# Mutating a minibinder against an archaeal target

The target is a pyridoxamine 5'-phosphate oxidase N-terminal domain-containing protein from Archaea.

Target sequence: MRIPEEIRNILYGNYFGYVCTSDKNDQPHLTPVFFIYDENSQKLFFITNDRSKKVKNLAENPNISITIDIRDPVNPFNNEGVMAQGTATITDKAPIYFLSEETLQLYYDIYQEFKSKYQKVIENKPLGENDVIIQINVEKIVYWKGPHFKSVLFKKDE

Starting binder sequence: MKTEEEIAEEQRKEAFAALRKARKKGPFTKEVKKEFKKELKKLIAEGSEMARFLYQFMFGPIQ

The predicted pose of the binder on its target:
Amino acid sequence: MRIPEEIRNILYGNYFGYVCTSDKNDQPHLTPVFFIYDENSQKLFFITNDRSKKVKNLAENPNISITIDIRDPVNPFNNEGVMAQGTATITDKAPIYFLSEETLQLYYDIYQEFKSKYQKVIENKPLGENDVIIQINVEKIVYWKGPHFKSVLFKKDE
Amino acid sequence: MKTEEEIAEEQRKEAFAALRKARKKGPFTKEVKKEFKKELKKLIAEGSEMARFLYQFMFGPIQ
């Protein structure tokens, strides 16, 4: 599905967003992540430590949202942003010598995209065996600019 | 004449072939890892980005 240009510009043009997860007791957890977005798959990806609170929460509750905002330091009524929400998939974490070629290819592809997008911000730090990729299957995006709002709903697979 | 994409695809296939070869030898003992690491270094010297990724992911920084 093709998304509106203003949403696409924010998702492709920004460094990181704020990810919200929650545990089984509805305790929210909100932290920044570096991310990439792939329009063709309608997925948003970030890398995190496999023992992080985000991963623990997502194992109990796959619901997730991420907000990317652009603040105008001169005129706050020009503030702009998106919130994307959906469900998360945590990549299979097994001893690396046993990961499938398909999974290794996914790690490679995502790592190369992160390097390409963030090379100047994230030094050339390799993925470690304690890192996992979180895939957000985007179901809804809310866009705002000043007082104006726009929602995009994504068709579920099938 | 090969494109950059065709060269990358061939290098990817070579890197995974090296991994499959290592897996056929059984458990990843110290000796199997050493042989696999040597083969990955050869592919890295030939310009394989996939071999560089596998090396770093499995063994850490290239020395």

All structures and binding effects described here are computed predictions, not measurements.

## Round 1: F59N

Q: What is the expected effect of F59N on binding?

A: It is expected to enhance binding, and the variant becomes the parent, the best design so far on which later mutations are made. Phe59, in the binder's third helix, only grazes target Tyr97, and Asn59 makes no lasting target contact. Elsewhere, binder Leu54 gains packing against target Ile96. The benefit may be indirect: removing a bulky, little-used ring could let the helix settle more snugly.

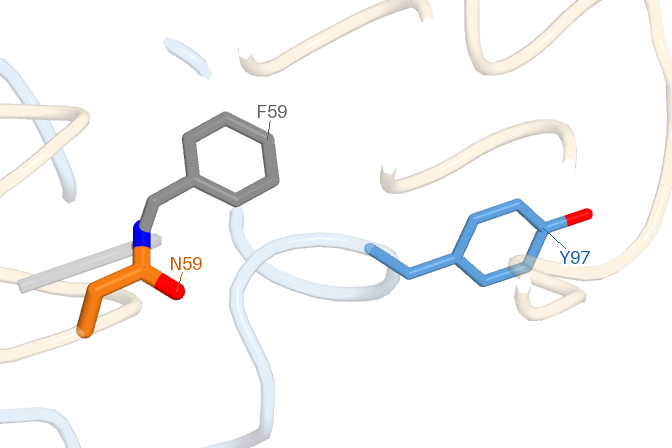
F59N near target Tyr97, with the old side chain in gray, the new one in orange and the target residue in blue. In every panel, a dashed line is a polar contact in that particular model; the discussion ignores those that don't recur across predictions.

## Round 2: F57L

Q: Is F57L a good idea or a bad idea for binding?

A: A bad idea: predicted binding drops sharply, so the parent stays. From the binder's third helix, Phe57 nestles among target Ile96, Leu99, Leu104, Tyr107 and Leu127. Leu57 reaches only Ile96 and Leu127, while binder Lys33 replaces Arg23 in packing against target Tyr97. Leucine is hydrophobic too, but it apparently cannot span this nonpolar patch as an aromatic ring does.

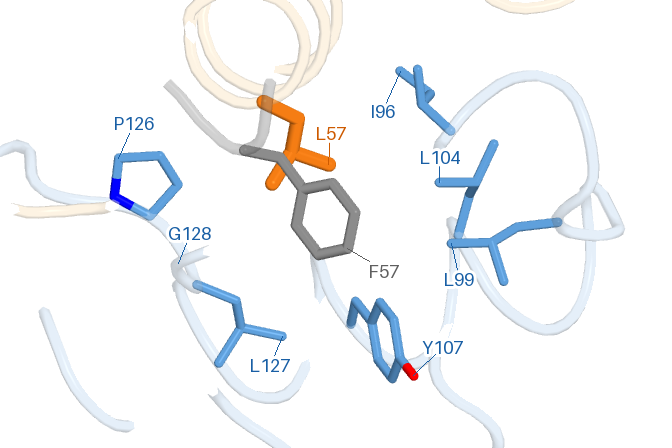
F57L among target residues including Ile96, Leu99, Leu104, Tyr107 and Leu127.

## Round 3: Q56F

Q: Where does the Q56F variant stand relative to the parent in binding the target?

A: Far behind in the prediction, and it is set aside. Gln56, in the binder's third helix, has no consistent target partner, and Phe56 merely brushes target Gly128 and Asp131. Binder Pro61 gains contact with target Glu129, but binder Phe57 loses target Leu127. The new ring seems to find little hydrophobic surface while disturbing its neighbor's packing.

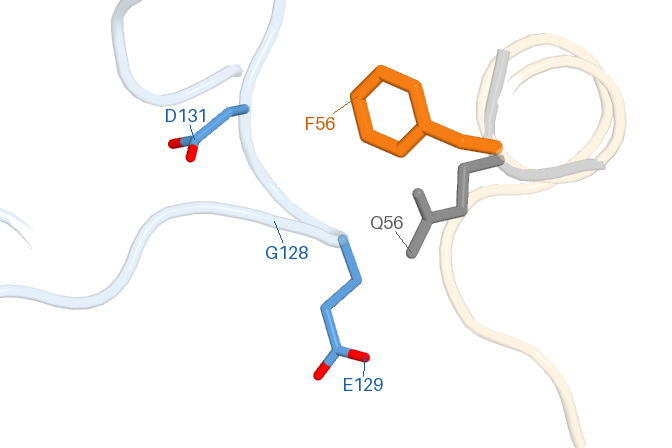
Q56F near target Gly128, Glu129 and Asp131, with the old binder superimposed on the new pose.

## Round 4: F57I

Q: Does F57I improve binding, or is it a liability?

A: It is predicted to be a serious liability, so Phe57 stays. Like leucine, binder Ile57 keeps target Ile96 and Leu127 but loses Leu99, Leu104 and Tyr107. Two differently branched side chains give up the same contacts, which suggests that the missing feature is the ring's reach and broad face.

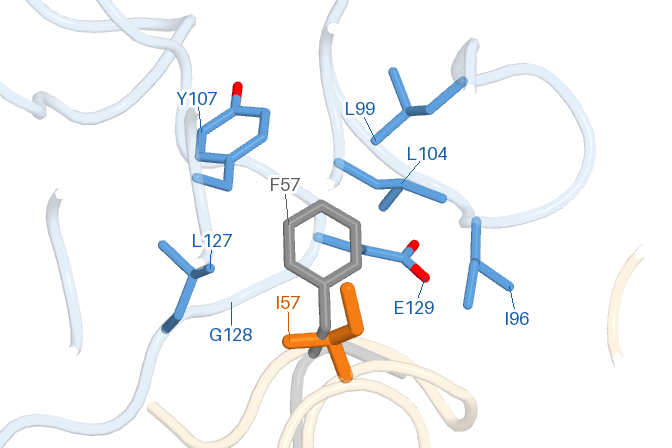
F57I among target residues including Ile96, Leu99, Leu104, Tyr107 and Leu127.

## Round 5: R23E

Q: In brief, how is R23E expected to affect binding?

A: It is expected to diminish binding greatly and is not kept. Arg23, in the binder's first helix, hydrogen-bonds to the backbone of target Ile96, Tyr97 and Leu99 and also lies against Tyr97. Glu23 retains only a faint touch on Tyr97, and binder Arg20 stops packing against target Glu101. Arginine can donate hydrogen bonds to several backbone carbonyls at once. The shorter, negatively charged glutamate cannot, which probably explains the loss.

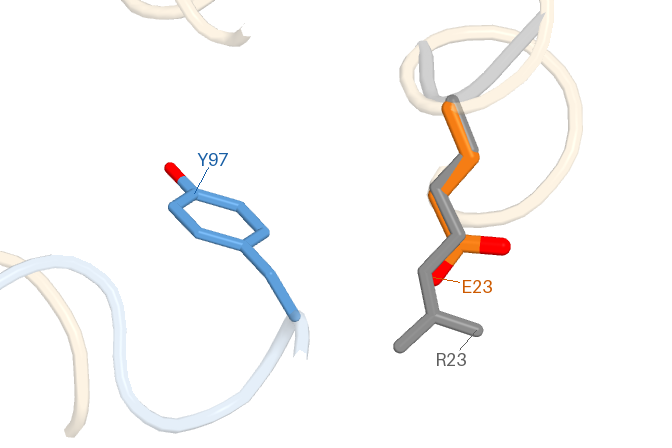
R23E beside target Tyr97, with the old binder superimposed on the new pose.

## Round 6: L54D

Q: L54D: good idea or bad idea for binding?

A: Bad idea; modelled binding falls steeply, and the parent is retained. Leu54, in the binder's third helix, rests against target Ile96 and Leu104. With Asp54, the binder cannot be placed reliably on the target, so its contacts are unknown. A likely cause is the cost of stripping water from a charged group to set it against two nonpolar side chains.

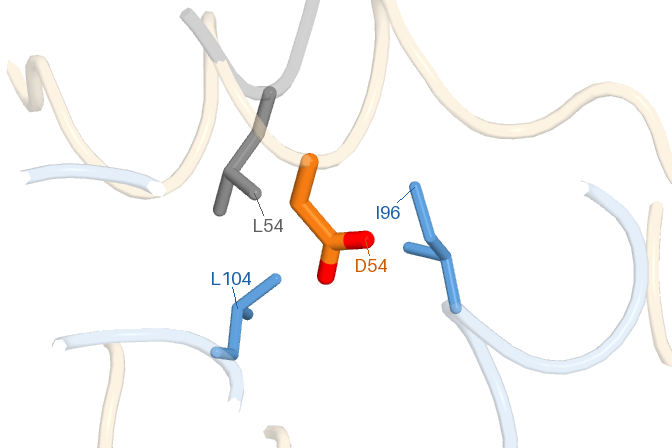
L54D with target Ile96 and Leu104.

## Round 7: G26W

Q: How does the G26W variant compare with the parent in binding the target?

A: It is predicted to fall behind, so Gly26 remains. This glycine, in the loop after the binder's first helix, uses its backbone to hydrogen-bond with target Tyr97. Trp26 holds no stable target contact, although binder Phe28 now meets target Phe98, and binder Lys33 and Phe36 meet target Tyr97. Glycine allows backbone angles that other residues resist, so the loop may need it to form that bond.

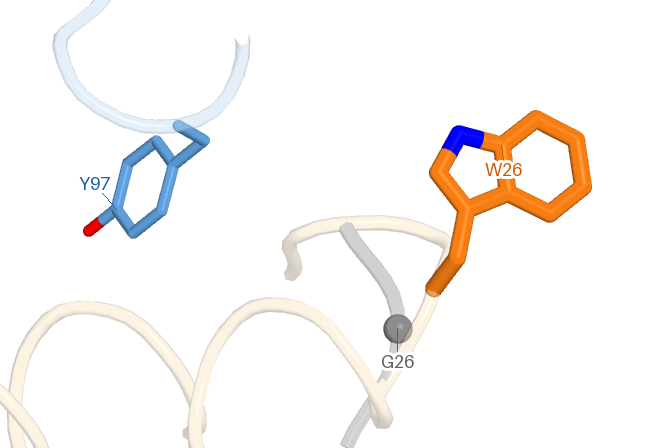
G26W beside target Tyr97.

## Round 8: F16G

Q: Is F16G an improvement for binding, or a liability?

A: It is a major liability in the prediction and is discarded. Phe16, in the binder's first helix, lies against target Glu101 and Leu104. The Gly16 variant yields no trustworthy bound arrangement. Glycine removes the whole packing surface of the side chain and also tends to destabilize helices, and either effect could contribute.

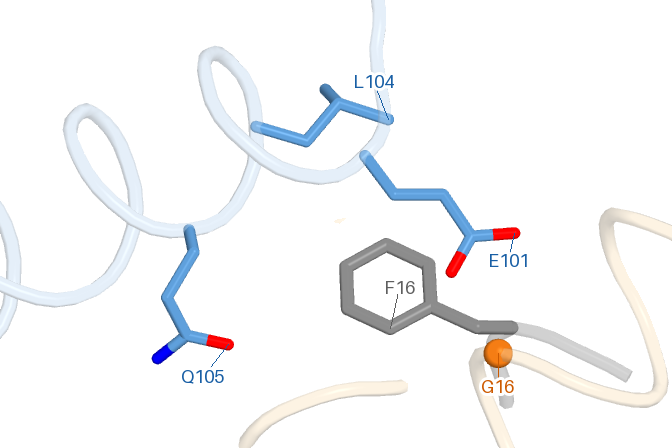
F16G with target Glu101, Leu104 and Gln105.

## Round 9: G26F

Q: What effect on binding is expected from G26F?

A: Binding is expected to diminish sharply, and the parent stands. Binder Gly26 makes its backbone hydrogen bond to target Tyr97, whereas the placement of the Phe26 variant is too uncertain for contacts to be read. Together with G26W, this suggests that the loop accommodates a bulky aromatic residue poorly here.

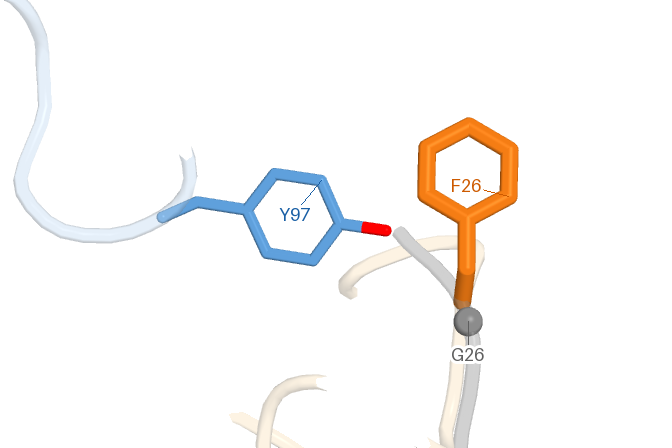
G26F near target Tyr97, with the variant superimposed on the earlier design's pose.

## Round 10: M58I

Q: For binding, is M58I a good idea or a bad one?

A: A bad one; computed binding drops a long way, so Met58 is kept. This methionine, in the binder's third helix, presses against target Ile96, which Ile58 scarcely reaches. The site may depend on methionine's long, flexible, unbranched shape, which the stubbier isoleucine cannot reproduce.

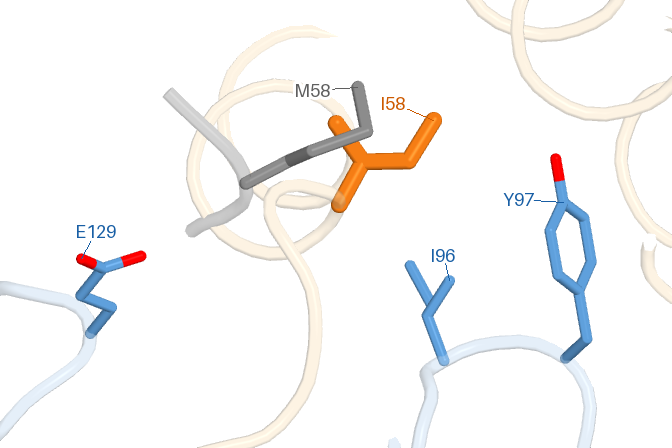
M58I with target Ile96, Tyr97 and Glu129.

## Round 11: M58L

Q: Where does M58L place the binder relative to the parent?

A: Far behind in predicted binding, and Met58 again stays. Binder Leu58 sits against target Ile96 just as methionine does, so the contacts do not explain the result. Both replacements tried here are branched, hinting that shape matters beyond simply being hydrophobic and touching Ile96.

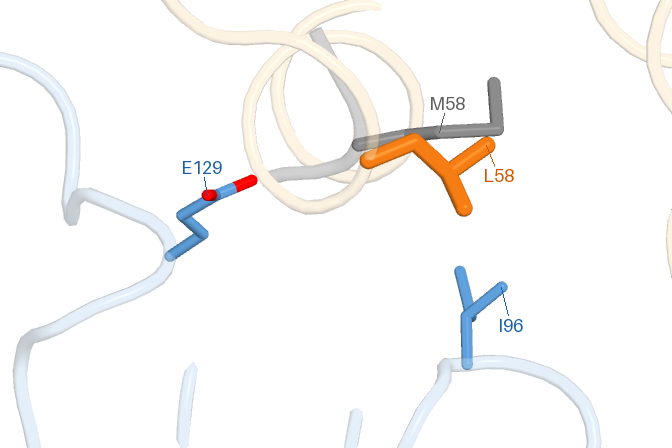
M58L with target Ile96 and Glu129.

## Round 12: F16L

Q: Does F16L help binding, or is it a liability?

A: It is a predicted liability and is not carried forward. Where binder Phe16 packs against target Glu101 and Leu104, Leu16 only skims Glu101 and Gln105. The setback is smaller than with glycine, plausibly because leucine preserves the helix and some bulk while lacking the ring's reach toward target Leu104.

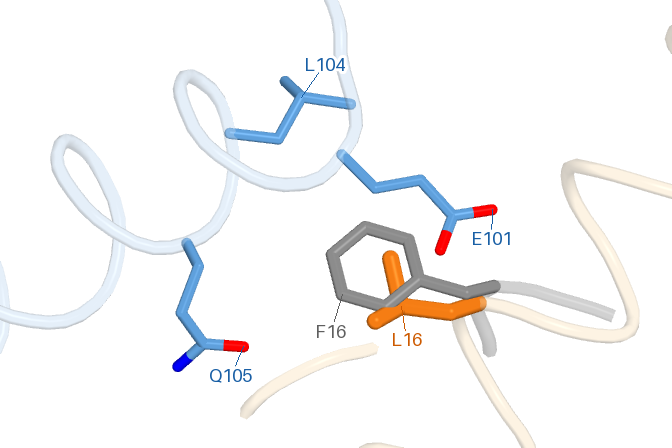
F16L with target Glu101, Leu104 and Gln105.

## Round 13: F28M

Q: What is F28M expected to do to binding?

A: It is expected to have little or no effect, so the parent is unchanged. Binder Phe28, in the loop between the first two helices, contacts target Ile96 and Tyr97, while Met28 keeps only Tyr97. The backbone of binder Arg23 gains a hydrogen bond to target Tyr97, and binder Arg20 loses its packing against target Glu101. These shifts may roughly cancel.

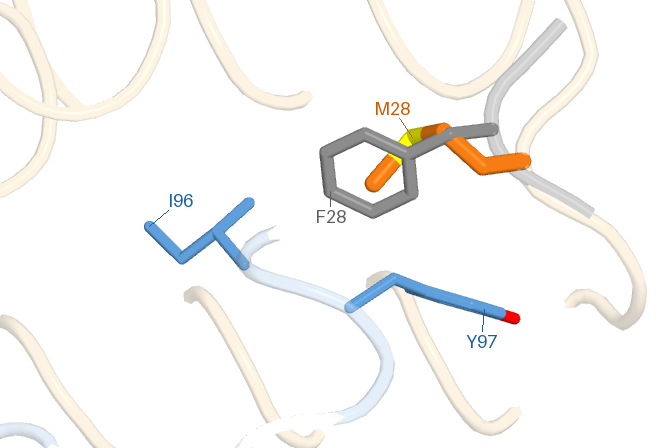
F28M with target Ile96 and Tyr97.

## Round 14: L19I

Q: Is L19I a good or a bad idea where binding is concerned?

A: A bad idea; predicted binding drops, and Leu19 stays. At this position in the binder's first helix, both isomers make only glancing contact with target Leu104. Elsewhere, the backbone of binder Arg23 gains a hydrogen bond to target Tyr97 and binder Phe36 meets target Ile96, but binder Arg20 and Leu54 lose their packing against target Glu101 and Leu104, respectively. Branching closer to the backbone may nudge the helices into a poorer fit.

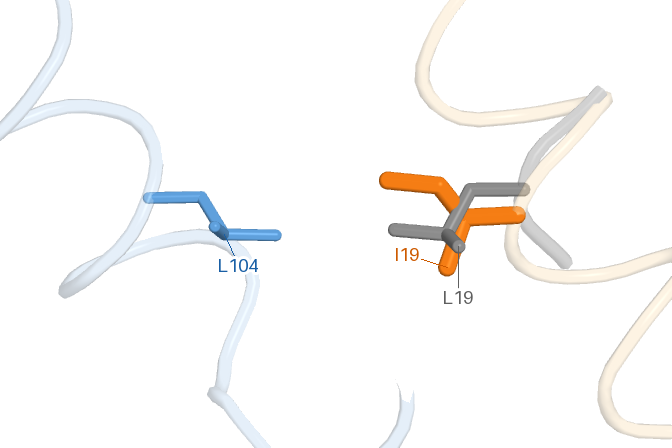
L19I beside target Leu104.

## Round 15: L54A

Q: Where does the L54A variant stand against the parent in binding?

A: It is computed to lie far behind and is dropped. Binder Leu54 engages target Ile96 and Leu104, whereas Ala54 just grazes Ile96. Binder Met50 picks up target Leu104 and the backbone of binder Arg23 bonds to target Tyr97, but binder Glu49 loses target Tyr108. Alanine is uncharged and favors helices, so this result and L54D together point to a need for hydrophobic bulk.

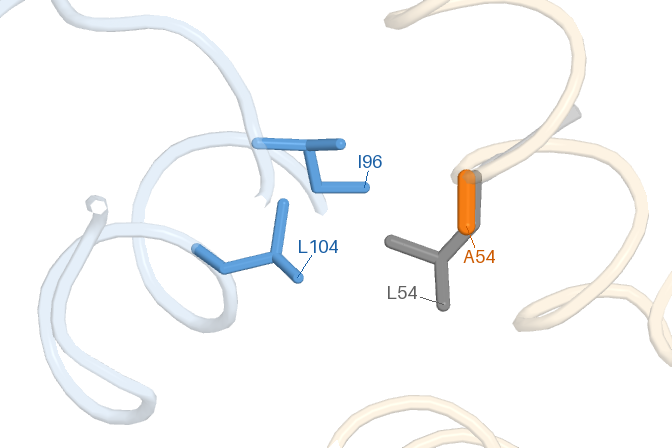
L54A with target Ile96 and Leu104.

## Round 16: F57Y

Q: Does F57Y improve binding, or is it a liability?

A: It is predicted to improve binding, and F57Y/F59N becomes the parent. Binder Tyr57 keeps phenylalanine's contacts with target Ile96, Leu99, Leu104 and Leu127, trades Tyr107 for Lys93, and adds a hydrogen bond to the backbone of target Ala94. Binder Leu19 also comes to rest against target Ile96. The likely advantage is that the ring still covers the hydrophobic patch while its hydroxyl finds a polar partner at the edge.

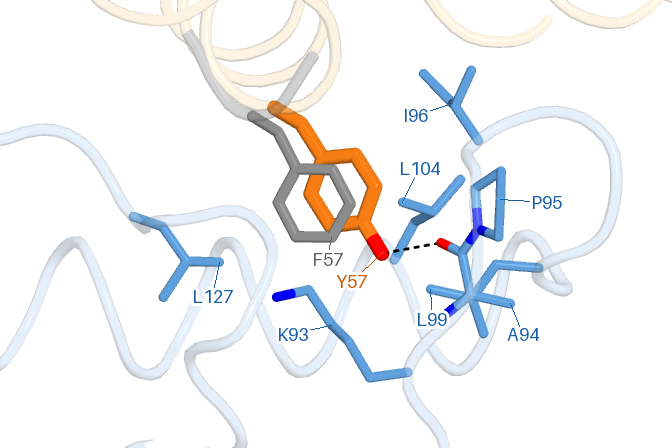
F57Y among target residues including Lys93, Ala94, Ile96, Leu99, Leu104 and Leu127.

## Round 17: Y57W

Q: What is the expected effect of Y57W on binding?

A: It is expected to diminish binding, so Tyr57 stays. Binder Trp57 still hydrogen-bonds to the backbone of target Ala94, keeps Lys93, Leu99, Leu104 and Leu127, and regains Tyr107. However, both it and binder Leu19 lose their packing against target Ile96. The larger ring system may fit less closely around Ile96, a cost that the Tyr107 contact apparently does not repay.

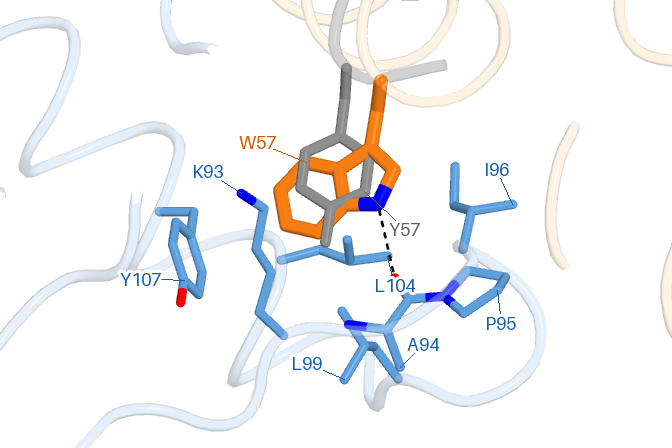
Y57W among target residues including Lys93, Ala94, Ile96, Leu99, Leu104 and Tyr107.

## The final design

The best design is F57Y/F59N, which is predicted to bind far better than the starting binder and has a confidently modelled interface.

Final binder sequence: MKTEEEIAEEQRKEAFAALRKARKKGPFTKEVKKEFKKELKKLIAEGSEMARFLYQYMNGPIQ

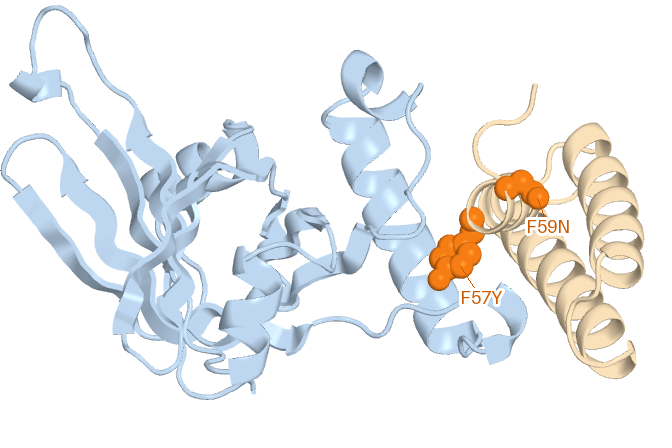
The whole final complex, with the target in pale blue, the binder in pale orange and the F57Y/F59N side chains as orange spheres.

## What this target wants from a binder

The predictions favor close hydrophobic packing around target Ile96, Leu99, Leu104 and Leu127. Binder position 57 touches all of them and does best as tyrosine, whose ring covers the patch and whose hydroxyl can bond to the backbone of target Ala94. Leucine and isoleucine appear too small there, and tryptophan perhaps too large. Around it, the binder is predicted to need leucine's nonpolar bulk at 54, unbranched methionine at 58, phenylalanine's ring at 16, and leucine rather than isoleucine at 19.

The predictions also favor keeping the hydrogen bonds around target Tyr97, with binder Arg23 donating to the target backbone and binder Gly26 left in the loop. Binder position 28 accepts phenylalanine or methionine, and position 59 does better as asparagine than as phenylalanine. Binder Glu49, Met50 and Phe53 cover target Tyr108, and binder Arg20 forms a salt bridge with target Glu101, but no mutation tests these positions.

The changes to avoid, according to the predictions, are shrinking binder residues 16, 54 or 57, placing a negative charge at 23 or 54, branching the side chain at 58, and adding aromatic bulk at 26 or 56.